The starting design was an antibody Fv modelled against a GCN5-related N-acetyltransferase from Thermobaculum terrenum. All structures and binding outcomes described here were computational predictions, and none was measured experimentally.

Target sequence: MPEEVRGEKVLLRPYREEDAPALWEAIEESRRDLEPWLPWVRSYDRPDVALEFVIRHKARWLLREDLTMGIFDPSTGRLLGGTGLHRIDWTTRKFEIGYWLRSSAQGKGYVTDAVRALTRTAFDLFDAARVEIRMDARNERSRRVPERLGFTHEATLRRNMRDGDGHLRDTHVYALIREEYERLPWRGSSAGTLPATS

Starting design: VH: EVQLVQSGAEVKKPGESLKISCKGSGYTFKYVLIGWVRQMPGKGLEWMGIIVIDISITRYSPSFQGQVTISADKSISTAYLQWSSLKASDTAMYYCARGDVLLRGFDFWGQGTLVTVSS VL: DIVMTQSPDSLAVSLGERATINCKSSQSLYFKADGKNLLAWYQQKPGQPPKLLIYWGSKRASGVPDRFSGSGSGTDFTLTISSLQAEDVAVYYCQQSLVPNPTFGQGTKVEIK

A model of the two together, with the target as the first chain:
């Protein structure tokens, strides 16, 4: 297991228990921007929920069910947001990427950099066949991330789930399969540094 | 020294409840996996489920989901395996075993608890 | 579930001779992120709990004699006892730990011929 995943602008790593105050602060700062899209934000109603989350996700990592990571500024150590590999299917080798960004860190390409680095990890280290990104069809900011990275818009699932206010919403499904990943100019070192044909 | 000590042998009748225990000592219990394994008479090892003791997150084998309850009390470093209504087919040896985050297998095993269910 | 299949179901080997036990998984157990095959071998002597022999496909657990070795990768693994001793009479099990349902093989009984 990699302890760290490095992008050009960000450092991704699993949360430590001592990150819980920073996680709480980041959610509190960002509540207004996140709640319309992310139903779980409402459950962060007290500071100790952040520690419970960190502990739970360390256990889920041990069980290989979920890899939750913080997005950090490598120069300051500041928590910028969260990401992870979720709903992992080890038989199919299918991974789903989720992400959120602290309100004060928006507009600087941090999520795109984080998702690029995590996509490389899924394909190059975990032998992914498929990586998915899903979002509320109304969430244009989130949609731009897979678009910039060359993911295929495979579907819009109508009335797929309820949003945080209980209203039915549509869901965009973006995916990248291994063959497509291998042709991308930003793919990982194994694809960009392949040895001469033996 | 690492030890897993299980509760003693049980003789029960069909329909009775039972809770057996596995107490660990000699190591830190943070993020440690305790697994339960059934061995029916003359048969091989069957994985039943696991628990992460310090936060009581469980995962069951599909064959055992809904058949038993796995739980823990981290204040006394103890995991439990529980039946609400025993069947004769539950007659078996039951082992607990410790695993770790580096997936180095289950390196310490309890002595086993023989459960006999007969009329 | 990942199915683990051992062969043979039993074998008889003369003292001092080589014993070979095979284990095949229904999917690769190689975990590229750690560079490890997530496969373990256990020994269960009559009347005793299982004992870990080999983990990560080929690494001997602490205190295990060097006559025990594990080899193979991906889906095909082998436990070898280079010179069988009387105390090696046991049932041997392989187990995968790639997924949180870490299933066992059916076991291989080893006896003295």
């Amino acid at each position: 297991m990699p302890e760290e995943v490095r992008g050009e602008k960000v450092l991704l790593r699993p949360y430590r228990e001592e990150d819980a105050p920073a996680l709480w602060e980041a959610i509190e700062e960002s509540r207004r921007d996140l709640e319309p899209w992310l139903p779980w934000v409402r459950s962060y109603d007290r500071p100790d929920v952040a520690l419970e989350f960190v502990i739970r996700h360390k256990a889920r990592w041990l069980l290989r069910e979920d890899l939750t990571m913080g997005i950090f500024d490598p120069s300051t150590g500041r928590l910028l947001g969260g990401t992870g590999l979720h709903r992992i299917d080890w038989t199919t080798r299918k991974f789903e990427i989720g992400y959120w960004l602290r309100s004060s860190a928006q507009g600087k390409g941090y999520v795109t950099d984080a998702v690029r680095a995590l996509t490389r990890t899924a394909f190059d280290l975990f032998d992914a066949a498929r990586v998915e990104i899903r979002m509320d069809a109304r969430n244009e900011r989130s949609r731009r991330v897979p678009e910039r990275l060359g993911f295929t818009h495979e579907a819009t699932l109508r009335r797929n789930m309820r949003d945080g206010d209980g209203h039915l919403r549509d869901t965009h499904v973006y995916a990248l399969i291994r063959e497509e990943y291998e042709r991308l100019p930003w793919r990982g070192s194994s694809a960009g540094t392949l040895p001469a044909t033996s | 020294e690492v030890q897993l000590v299980q509760s003693g042998a049980e003789v029960k009748k069909p329909g009775e409840s039972l809770k057996i225990s596995c107490k660990g000592s000699g190591y830190t219990f943070k993020y440690v996996l305790i697994g339960w394994v059934r061995q029916m008479p003359g048969k091989g090892l069957e994985w039943m489920g696991i628990i992460v003791i310090d936060i009581s997150i469980t995962r069951y084998s599909p064959s055992f989901q809904g058949q038993v309850t796995i739980s823990a009390d981290k204040s006394i470093s103890t995991a439990y395996l529980q039946w609400s209504s025993l069947k004769a087919s539950d007659t078996a040896m039951y082992y607990c075993a410790r695993g770790d985050v580096l997936l180095r297998g289950f390196d310490f095993w309890g002595q086993g608890t023989l459960v006999t269910v007969s009329s | 579930d990942i199915v683990m299949t051992q062969s043979p179901d039993s074998l008889a080997v003369s003292l001092g001779e080589r014993a070979t036990i095979n284990c095949k998984s229904s999917q690769s157990l190689y975990f590229k992120a750690d560079g490890k095959n997530l496969l373990a071998w256990y020994q269960q002597k009559p009347g005793q709990p299982p004992k870990l022999l080999i983990y990560w496909g080929s690494k001997r657990a602490s205190g295990v004699p060097d006559r025990f070795s594990g080899s193979g990768s991906g889906t095909d693994f082998t436990l070898t006892i280079s010179s069988l001793q009387a105390e090696d009479v046991a049932v041997y099990y392989c187990q995968q730990s790639l997924v949180p349902n870490p299933t066992f093989g059916q076991g291989t009984k080893v006896e003295i011929k």

Residues are numbered sequentially along each chain. Antibody residues carry HC (heavy chain) or LC (light chain), and unlabelled residues belong to the target.

The heavy chain lay along a target helix, with HC Tyr31, HC Leu33, HC Val52, HC Ile55 and HC Val101 covering Ile55, Lys58, Ala59 and Leu62. Salt bridges joined HC Lys30 to Glu17 and HC Arg59 to Glu65. The first light-chain loop, CDR-L1, reached Met1, Arg64, Trp90 and the stretch from Asp124 to Asp127. Each mutant was built on, and compared with, the best design so far, called the baseline.

## Mutant 1

HC Val101Phe and LC Leu98Glu/Val99Ser altered both CDR3 loops. HC Val101 had rested against Leu62, while LC Leu98 grazed Arg64 and Arg93 and LC Val99 grazed Trp90. Predicted binding was weaker. The complex could not be modelled reliably, so a bulky ring near the helix and the loss of two nonpolar light-chain side chains were only possible causes.

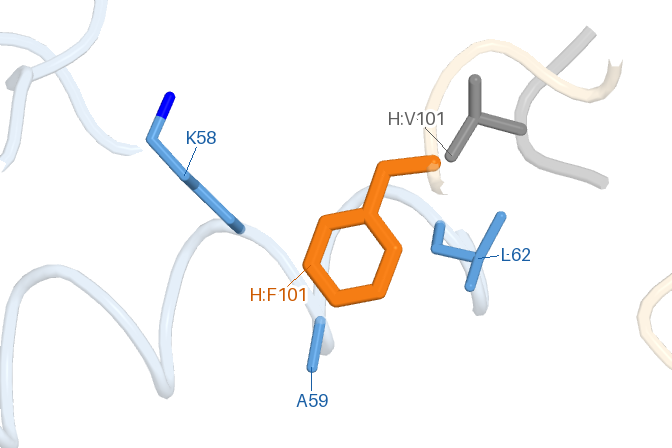
HC Val101Phe beside Lys58, Ala59 and Leu62, with the old side chain gray, the new one orange and target residues blue. These views use one predicted model apiece and draw its polar contacts as dashes; the description keeps to bonds found in a majority of the models.

## Mutant 2

HC Lys30Tyr replaced the partner of Glu17, and LC Ala33Ile enlarged a residue that touched Leu125 and Phe126 and shared a backbone hydrogen bond with Leu125. The pair was expected to reduce affinity. No dependable pose emerged, but tyrosine cannot form a salt bridge, and isoleucine may have crowded the backbone contact.

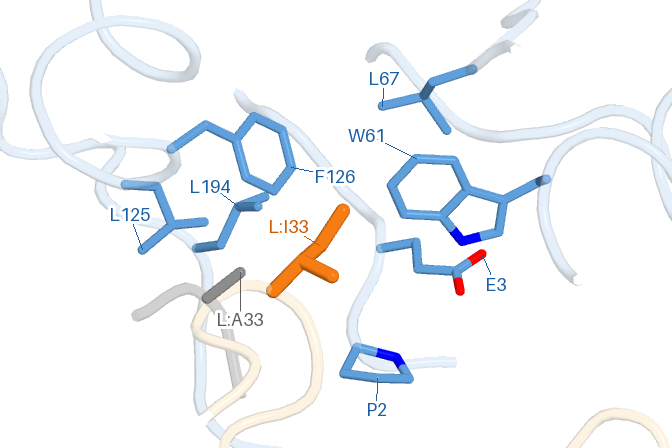
LC Ala33Ile near Pro2, Leu125 and Phe126.

## Mutant 3

This mutant combined HC Tyr31Phe with LC Gln27Lys/Phe31Tyr. HC Tyr31 had hydrogen-bonded to Glu17 and touched Lys58, LC Gln27 had brushed Trp90 and Thr91, and LC Phe31 had sat among Met1, Arg64, Trp90 and Phe126. Predicted binding was reduced, and the placement was uncertain. One ring lost a bonding hydroxyl and the other gained one in largely nonpolar surroundings, either of which could have been costly.

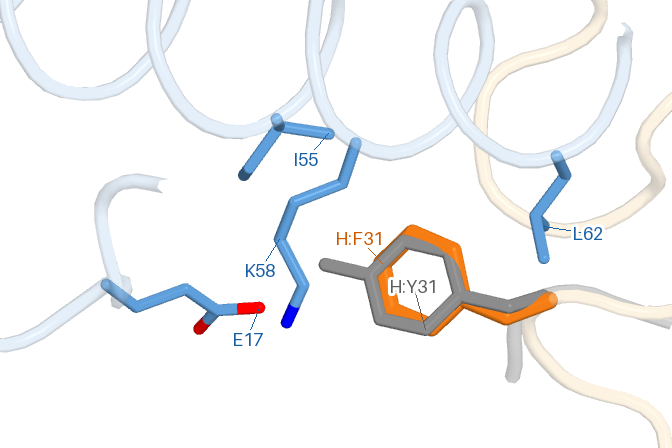
HC Tyr31Phe with Glu17, Ile55, Lys58 and Leu62.

## Mutant 4

HC Val101Leu lengthened the side chain against Leu62, and LC Val99Thr put a hydroxyl at the edge of Trp90. Predicted binding was much stronger, and this became the baseline. HC Leu101 met Leu63 and made a backbone hydrogen bond to Arg64, while LC Thr99 only skimmed Arg64, Trp90 and Thr91. HC Tyr31 gained Ala59 and HC Leu102 gained Arg64, although HC Val52 left Ala59 and LC Phe31 left Met1. A flexible leucine may have seated the loop better, but neither mutation was tested alone.

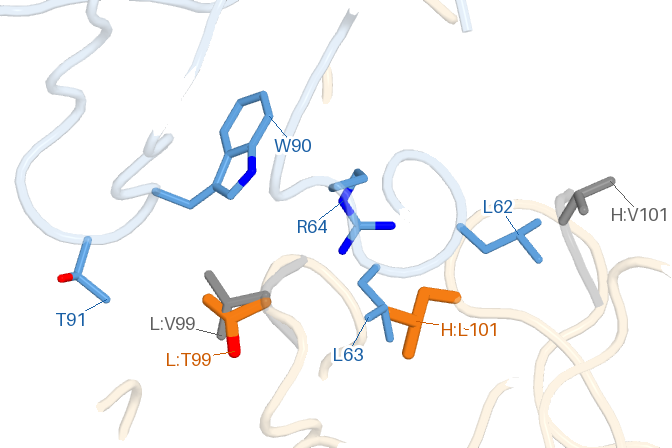
HC Val101Leu and LC Val99Thr near Leu63, Arg64 and Trp90, with the old binder laid onto the new pose.

## Mutant 5

HC Leu102Met changed a neighbour of Arg64, and LC Ala33Tyr a residue that touched Phe126 and bonded to the Leu125 backbone. Together they were expected to reduce affinity sharply. Methionine kept Arg64, and tyrosine touched Pro2, Leu125 and Phe126 and bonded to the Glu3 backbone. However, the Leu125 hydrogen bond disappeared, HC Leu101 and LC Phe31 lost their hold on Arg64, and LC Lys32 no longer lay against Asp124. The large ring may have displaced CDR-L1.

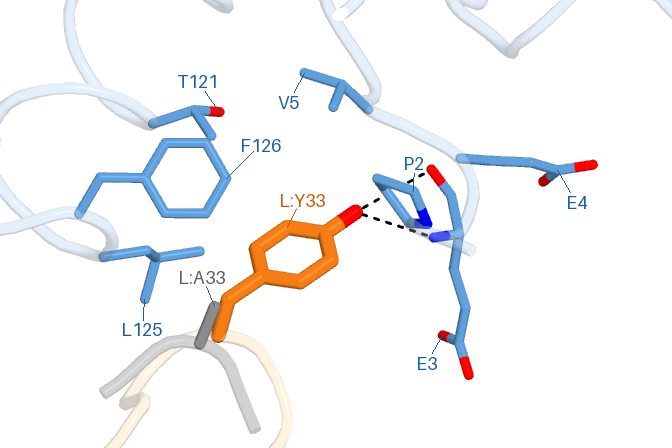
LC Ala33Tyr among Pro2, Glu3, Leu125 and Phe126.

## Mutant 6

HC Phe29Glu/Arg104Thr changed two residues without persistent target contacts, and LC Leu98Phe changed one that touched Trp90 and made a backbone hydrogen bond to Arg64. Predicted binding improved, and all three were carried forward. LC Phe98 lay against Trp90 and Arg93, plausible partners for an aromatic ring, though the Arg64 bonds from this position and HC Leu101 were lost. HC Val52 regained Ala59, and HC Arg59 moved away from the like-charged Arg60. The heavy-chain mutations still made no steady contact but may have helped indirectly.

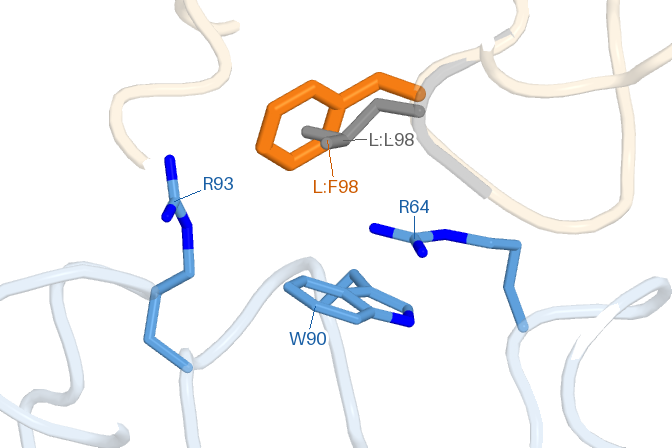
LC Leu98Phe with Arg64, Trp90 and Arg93.

## Mutant 7

HC Val52Leu/Ile55Val/Arg59Leu reworked CDR-H2. HC Val52 had touched Ala59 and Leu63, HC Ile55 had covered Ile55, Arg56 and Ala59, and HC Arg59 had paired with Glu65. Predicted binding was essentially unchanged, and the baseline stood. HC Leu52 met Ala59 and Leu62, HC Val55 kept only faint contacts, and HC Leu59 reached Leu63. New nonpolar contacts may have offset the loss of the salt bridge and of the bond between LC Ala33 and Leu125.

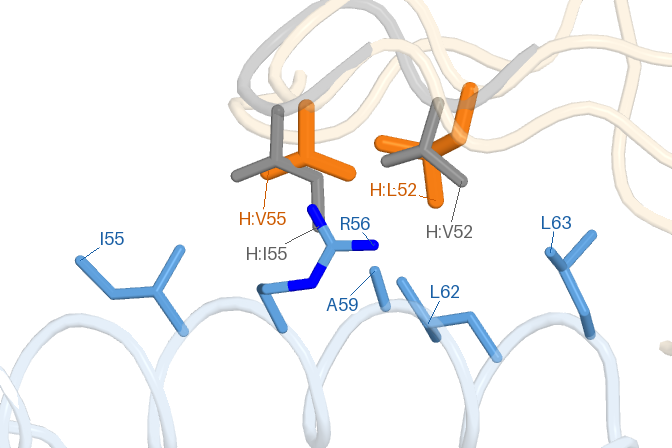
HC Val52Leu/Ile55Val facing Ile55, Arg56, Ala59, Leu62 and Leu63.

## Mutant 8

HC Leu102Ile was paired with LC Phe31Arg/Phe98Leu. HC Leu102 had touched Met1 and Arg64, LC Phe31 had touched Arg64, Trp90 and Phe126, and LC Phe98 had touched Trp90 and Arg93. Predicted binding was far weaker, with no trustworthy pose. Removing two rings from Trp90 while adding a positive charge near Arg64 was a plausible cause.

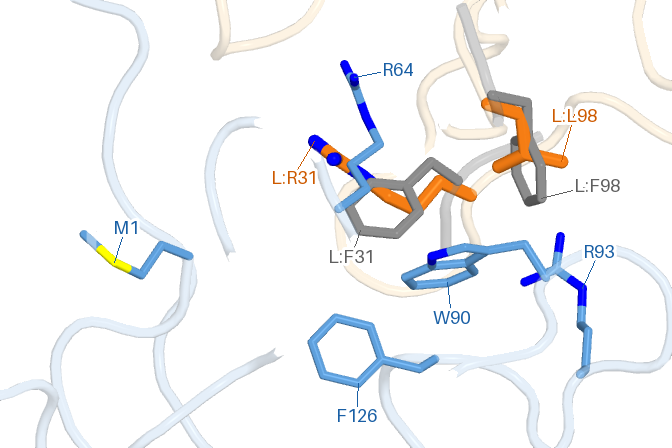
LC Phe31Arg/Phe98Leu around Arg64, Trp90, Arg93 and Phe126.

## Mutant 9

HC Ile55Met altered a contact with Ile55, Arg56 and Ala59. Alongside it, LC Phe31Gln/Ala33Phe replaced the ring beside Arg64, Trp90 and Phe126 and the alanine beside Leu125 and Phe126. The model predicted weaker binding. Methionine kept Ile55 and Ala59, glutamine only hydrogen-bonded to Arg64, and LC Phe33 touched Met1, Pro2 and Leu125. Backbone bonds to Leu125 and, from LC Asp34, to Met1 were lost. A ring two positions along apparently could not replace the one against Trp90 and Phe126.

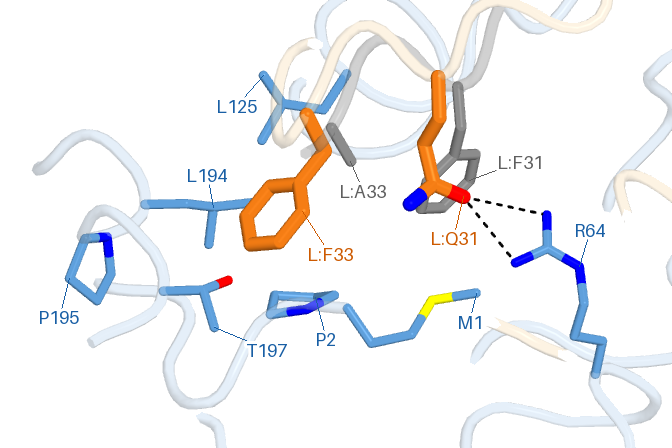
LC Phe31Gln/Ala33Phe near Met1, Pro2, Arg64 and Leu125.

## Mutant 10

LC Gln27Val/Phe98Trp replaced residues that touched, respectively, Thr91 and the Trp90 and Arg93 pair. Predicted binding stayed about level, so neither was kept. Tryptophan held both partners and added hydrogen bonds involving Arg64 and the Trp90 backbone, and LC Pro100 gained Leu63, but valine lost Thr91. The larger ring seemed tolerated, with any benefit perhaps cancelled by that loss.

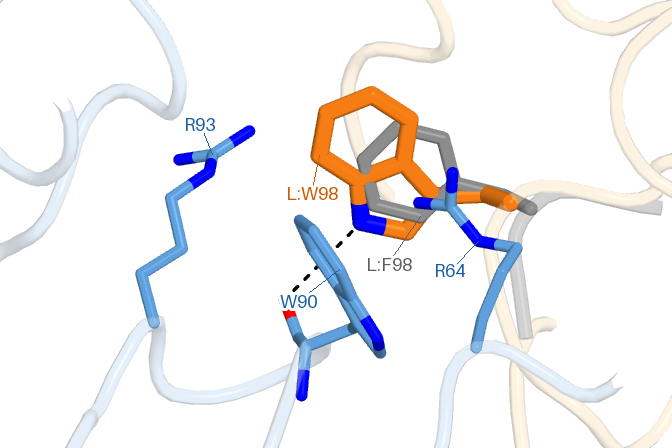
LC Phe98Trp beside Arg64, Trp90 and Arg93.

## Mutant 11

HC Lys30Arg and LC Ala33Met/Pro100Ile changed the partner of Glu17, the alanine against Leu125 and Phe126, and a proline in slight contact with Leu63 and Trp90. A large drop in affinity was predicted, and the pose was unresolved. Because arginine preserved the charge, suspicion fell more on added bulk at LC position 33 or on losing a proline that may have shaped CDR-L3.

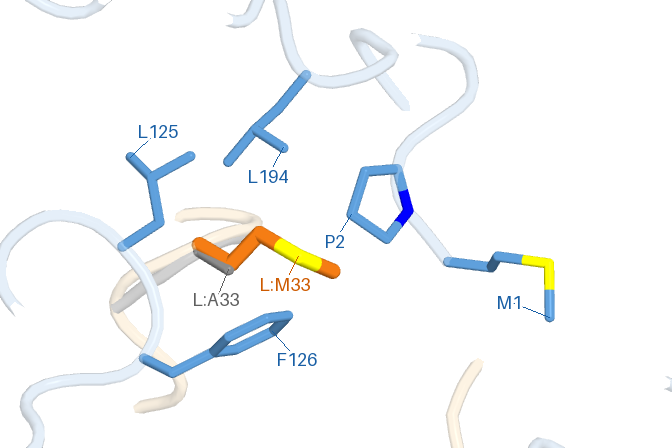
LC Ala33Met near Met1, Pro2, Leu125 and Phe126.

## Mutant 12

HC Ile57Val shortened a side chain touching Arg56 and Leu63, and LC Asn101Asp charged a residue with no lasting target contact. The pair was expected to enhance affinity and formed the next baseline. Valine kept Arg56 and exchanged Leu63 for Ala59, while aspartate stayed clear of the target. A closer fit to the helix was possible, but the contacts did not clearly explain the gain.

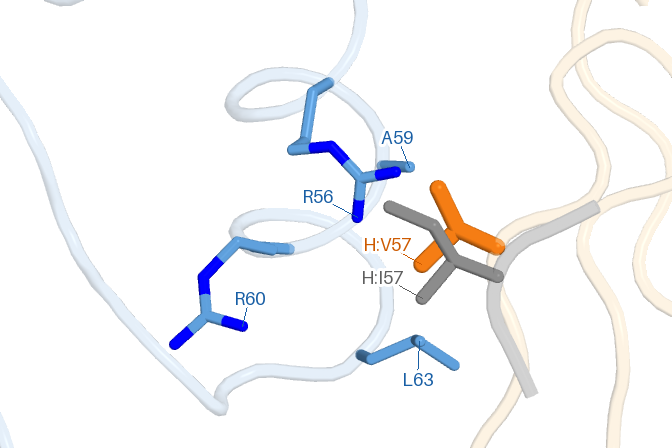
HC Ile57Val with Arg56, Ala59, Arg60 and Leu63.

## Mutant 13

HC Arg59Lys altered the salt bridge to Glu65. LC Phe31Pro/Pro100Ser removed a ring touching Met1, Trp90 and Phe126 and a proline touching Arg64 and Trp90. Predicted binding was greatly reduced, and the antibody could not be placed with confidence. Both light-chain mutations removed nonpolar surface from Trp90 and may have reshaped their loops.

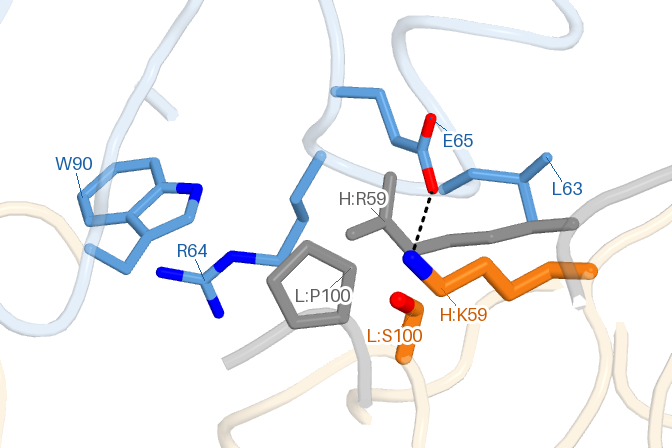
LC Pro100Ser and HC Arg59Lys near Leu63, Arg64, Glu65 and Trp90.

## Mutant 14

HC Val52Tyr/Arg59His changed the contacts with Ala59, Leu63 and Glu65, and LC Phe98Lys replaced a ring on Trp90 whose backbone bonded to Arg64. Much weaker binding was predicted. Tyrosine touched only Ala59, histidine hydrogen-bonded to Glu65, and lysine kept the backbone bond but not Trp90. HC Tyr31 also left Leu62, and LC Pro100 left Arg64. Tyrosine may have been too large for the helix face, and lysine ill suited to the nearby arginines.

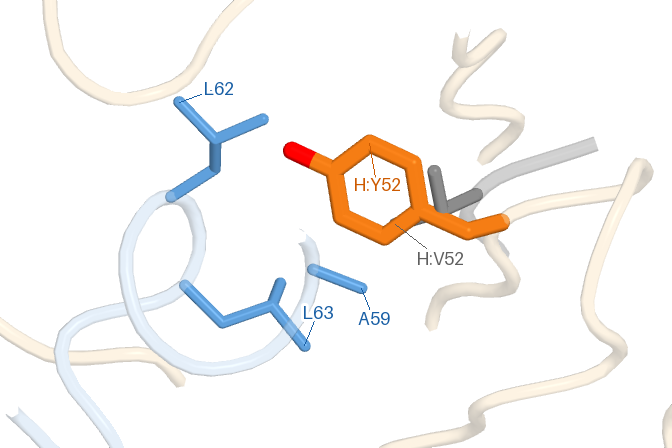
HC Val52Tyr facing Ala59, Leu62 and Leu63.

## Mutant 15

HC Thr58Ala/Gly99Phe changed a residue that grazed Glu65 and one with no regular contact, while LC Asp34Tyr changed one bonded to the Met1 backbone. Predicted binding was stronger, and all three entered the baseline. Tyrosine kept the hydrogen bond and also lay against Met1, a likely source of the gain, though indirect effects of the two non-contacting heavy-chain residues could not be excluded. HC Leu101 gained Leu62, whereas HC Tyr31 lost its Glu17 bond and HC Leu102 lost Met1 and Arg64.

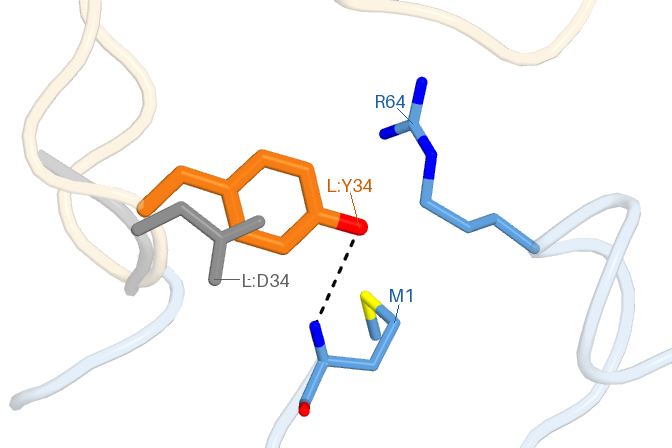
LC Asp34Tyr beside Met1 and Arg64.

## Mutant 16

HC Val52Ala/Val57Thr altered the valines covering Arg56, Ala59 and Leu63, and LC Tyr34Leu replaced the tyrosine on Met1. These mutations were expected to reduce affinity substantially. Alanine only brushed Ala59, threonine kept Ala59 but lost Arg56, and leucine left Met1 for a marginal contact with Thr197. Both patches probably suffered from thinner packing, and leucine offered no hydrogen-bonding group.

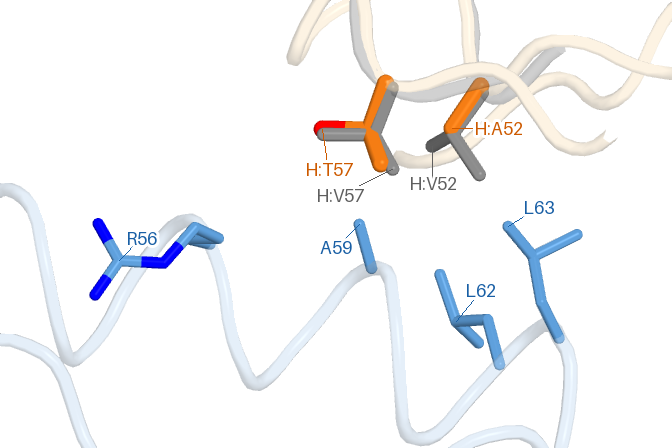
HC Val52Ala/Val57Thr with Arg56, Ala59, Leu62 and Leu63.

## Mutant 17

HC Tyr31Gln/Leu33Ile replaced a ring against Lys58 and Leu62 and a leucine just reaching Leu62 and Leu63. Predicted binding was reduced. Glutamine retained only Leu62, and isoleucine brushed Leu63. HC Ile50 gained Leu63, but HC Val57 lost Arg56 and HC Leu101 lost Leu62. Glutamine probably covered the helix less well than the ring.

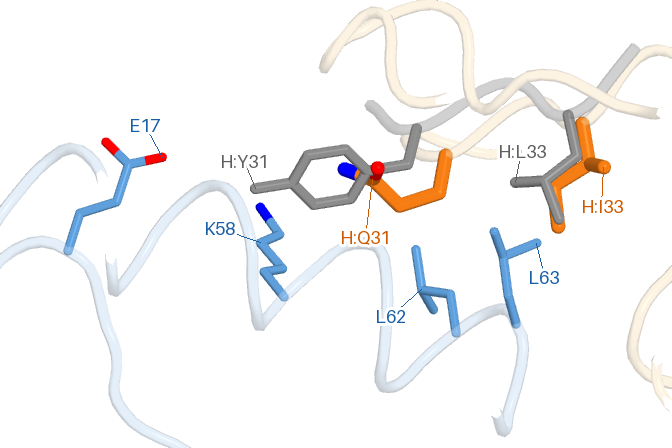
HC Tyr31Gln/Leu33Ile near Glu17, Lys58, Leu62 and Leu63.

## Final design and target preferences

Mutant 15 was the best design, with a confidently modelled interface and far stronger predicted binding than the start. It carried HC Phe29Glu/Ile57Val/Thr58Ala/Gly99Phe/Val101Leu/Arg104Thr and LC Asp34Tyr/Leu98Phe/Val99Thr/Asn101Asp.

Final design: VH: EVQLVQSGAEVKKPGESLKISCKGSGYTEKYVLIGWVRQMPGKGLEWMGIIVIDISVARYSPSFQGQVTISADKSISTAYLQWSSLKASDTAMYYCARFDLLLTGFDFWGQGTLVTVSS VL: DIVMTQSPDSLAVSLGERATINCKSSQSLYFKAYGKNLLAWYQQKPGQPPKLLIYWGSKRASGVPDRFSGSGSGTDFTLTISSLQAEDVAVYYCQQSFTPDPTFGQGTKVEIK

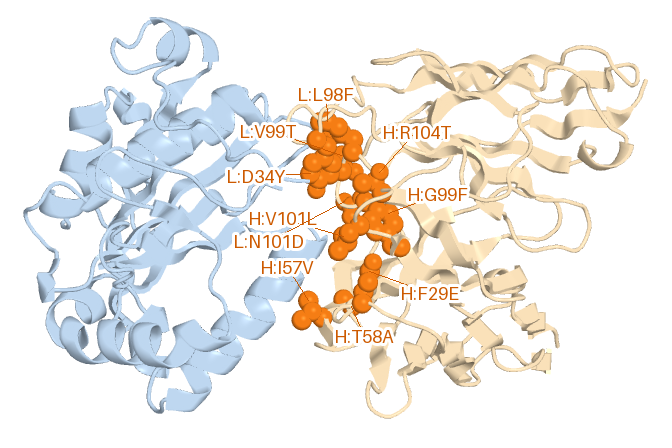
The final complex, with the target pale blue, the binder pale orange and side chains that differ from the start as orange spheres.

Because mutations were always combined, preferences at single positions remained inferences. On the helix from Ile55 to Leu63, the predictions favored medium aliphatic side chains: HC Val52, HC Ile55, HC Val57 and HC Leu101, flanked by HC Tyr31. At the edges, HC Lys30 and HC Arg59 paired with Glu17 and Glu65, although the latter bridge was lost in one mutant at no net predicted cost.

Around Met1, Arg64, Trp90 and Phe126, the predictions favored phenylalanine at LC 31, an aromatic ring at LC 98, proline at LC 100 and a tyrosine able to both cover and hydrogen-bond to Met1 at LC 34. Backbone hydrogen bonds from CDR-L3 held Arg64, and a small LC Ala33 fitted against Leu125 and Phe126.

The predictions argued against enlarging LC Ala33, replacing LC Phe31 or LC Pro100, putting a charge at LC 98, shrinking HC Val52, or placing aromatic rings at HC 52 or HC 101.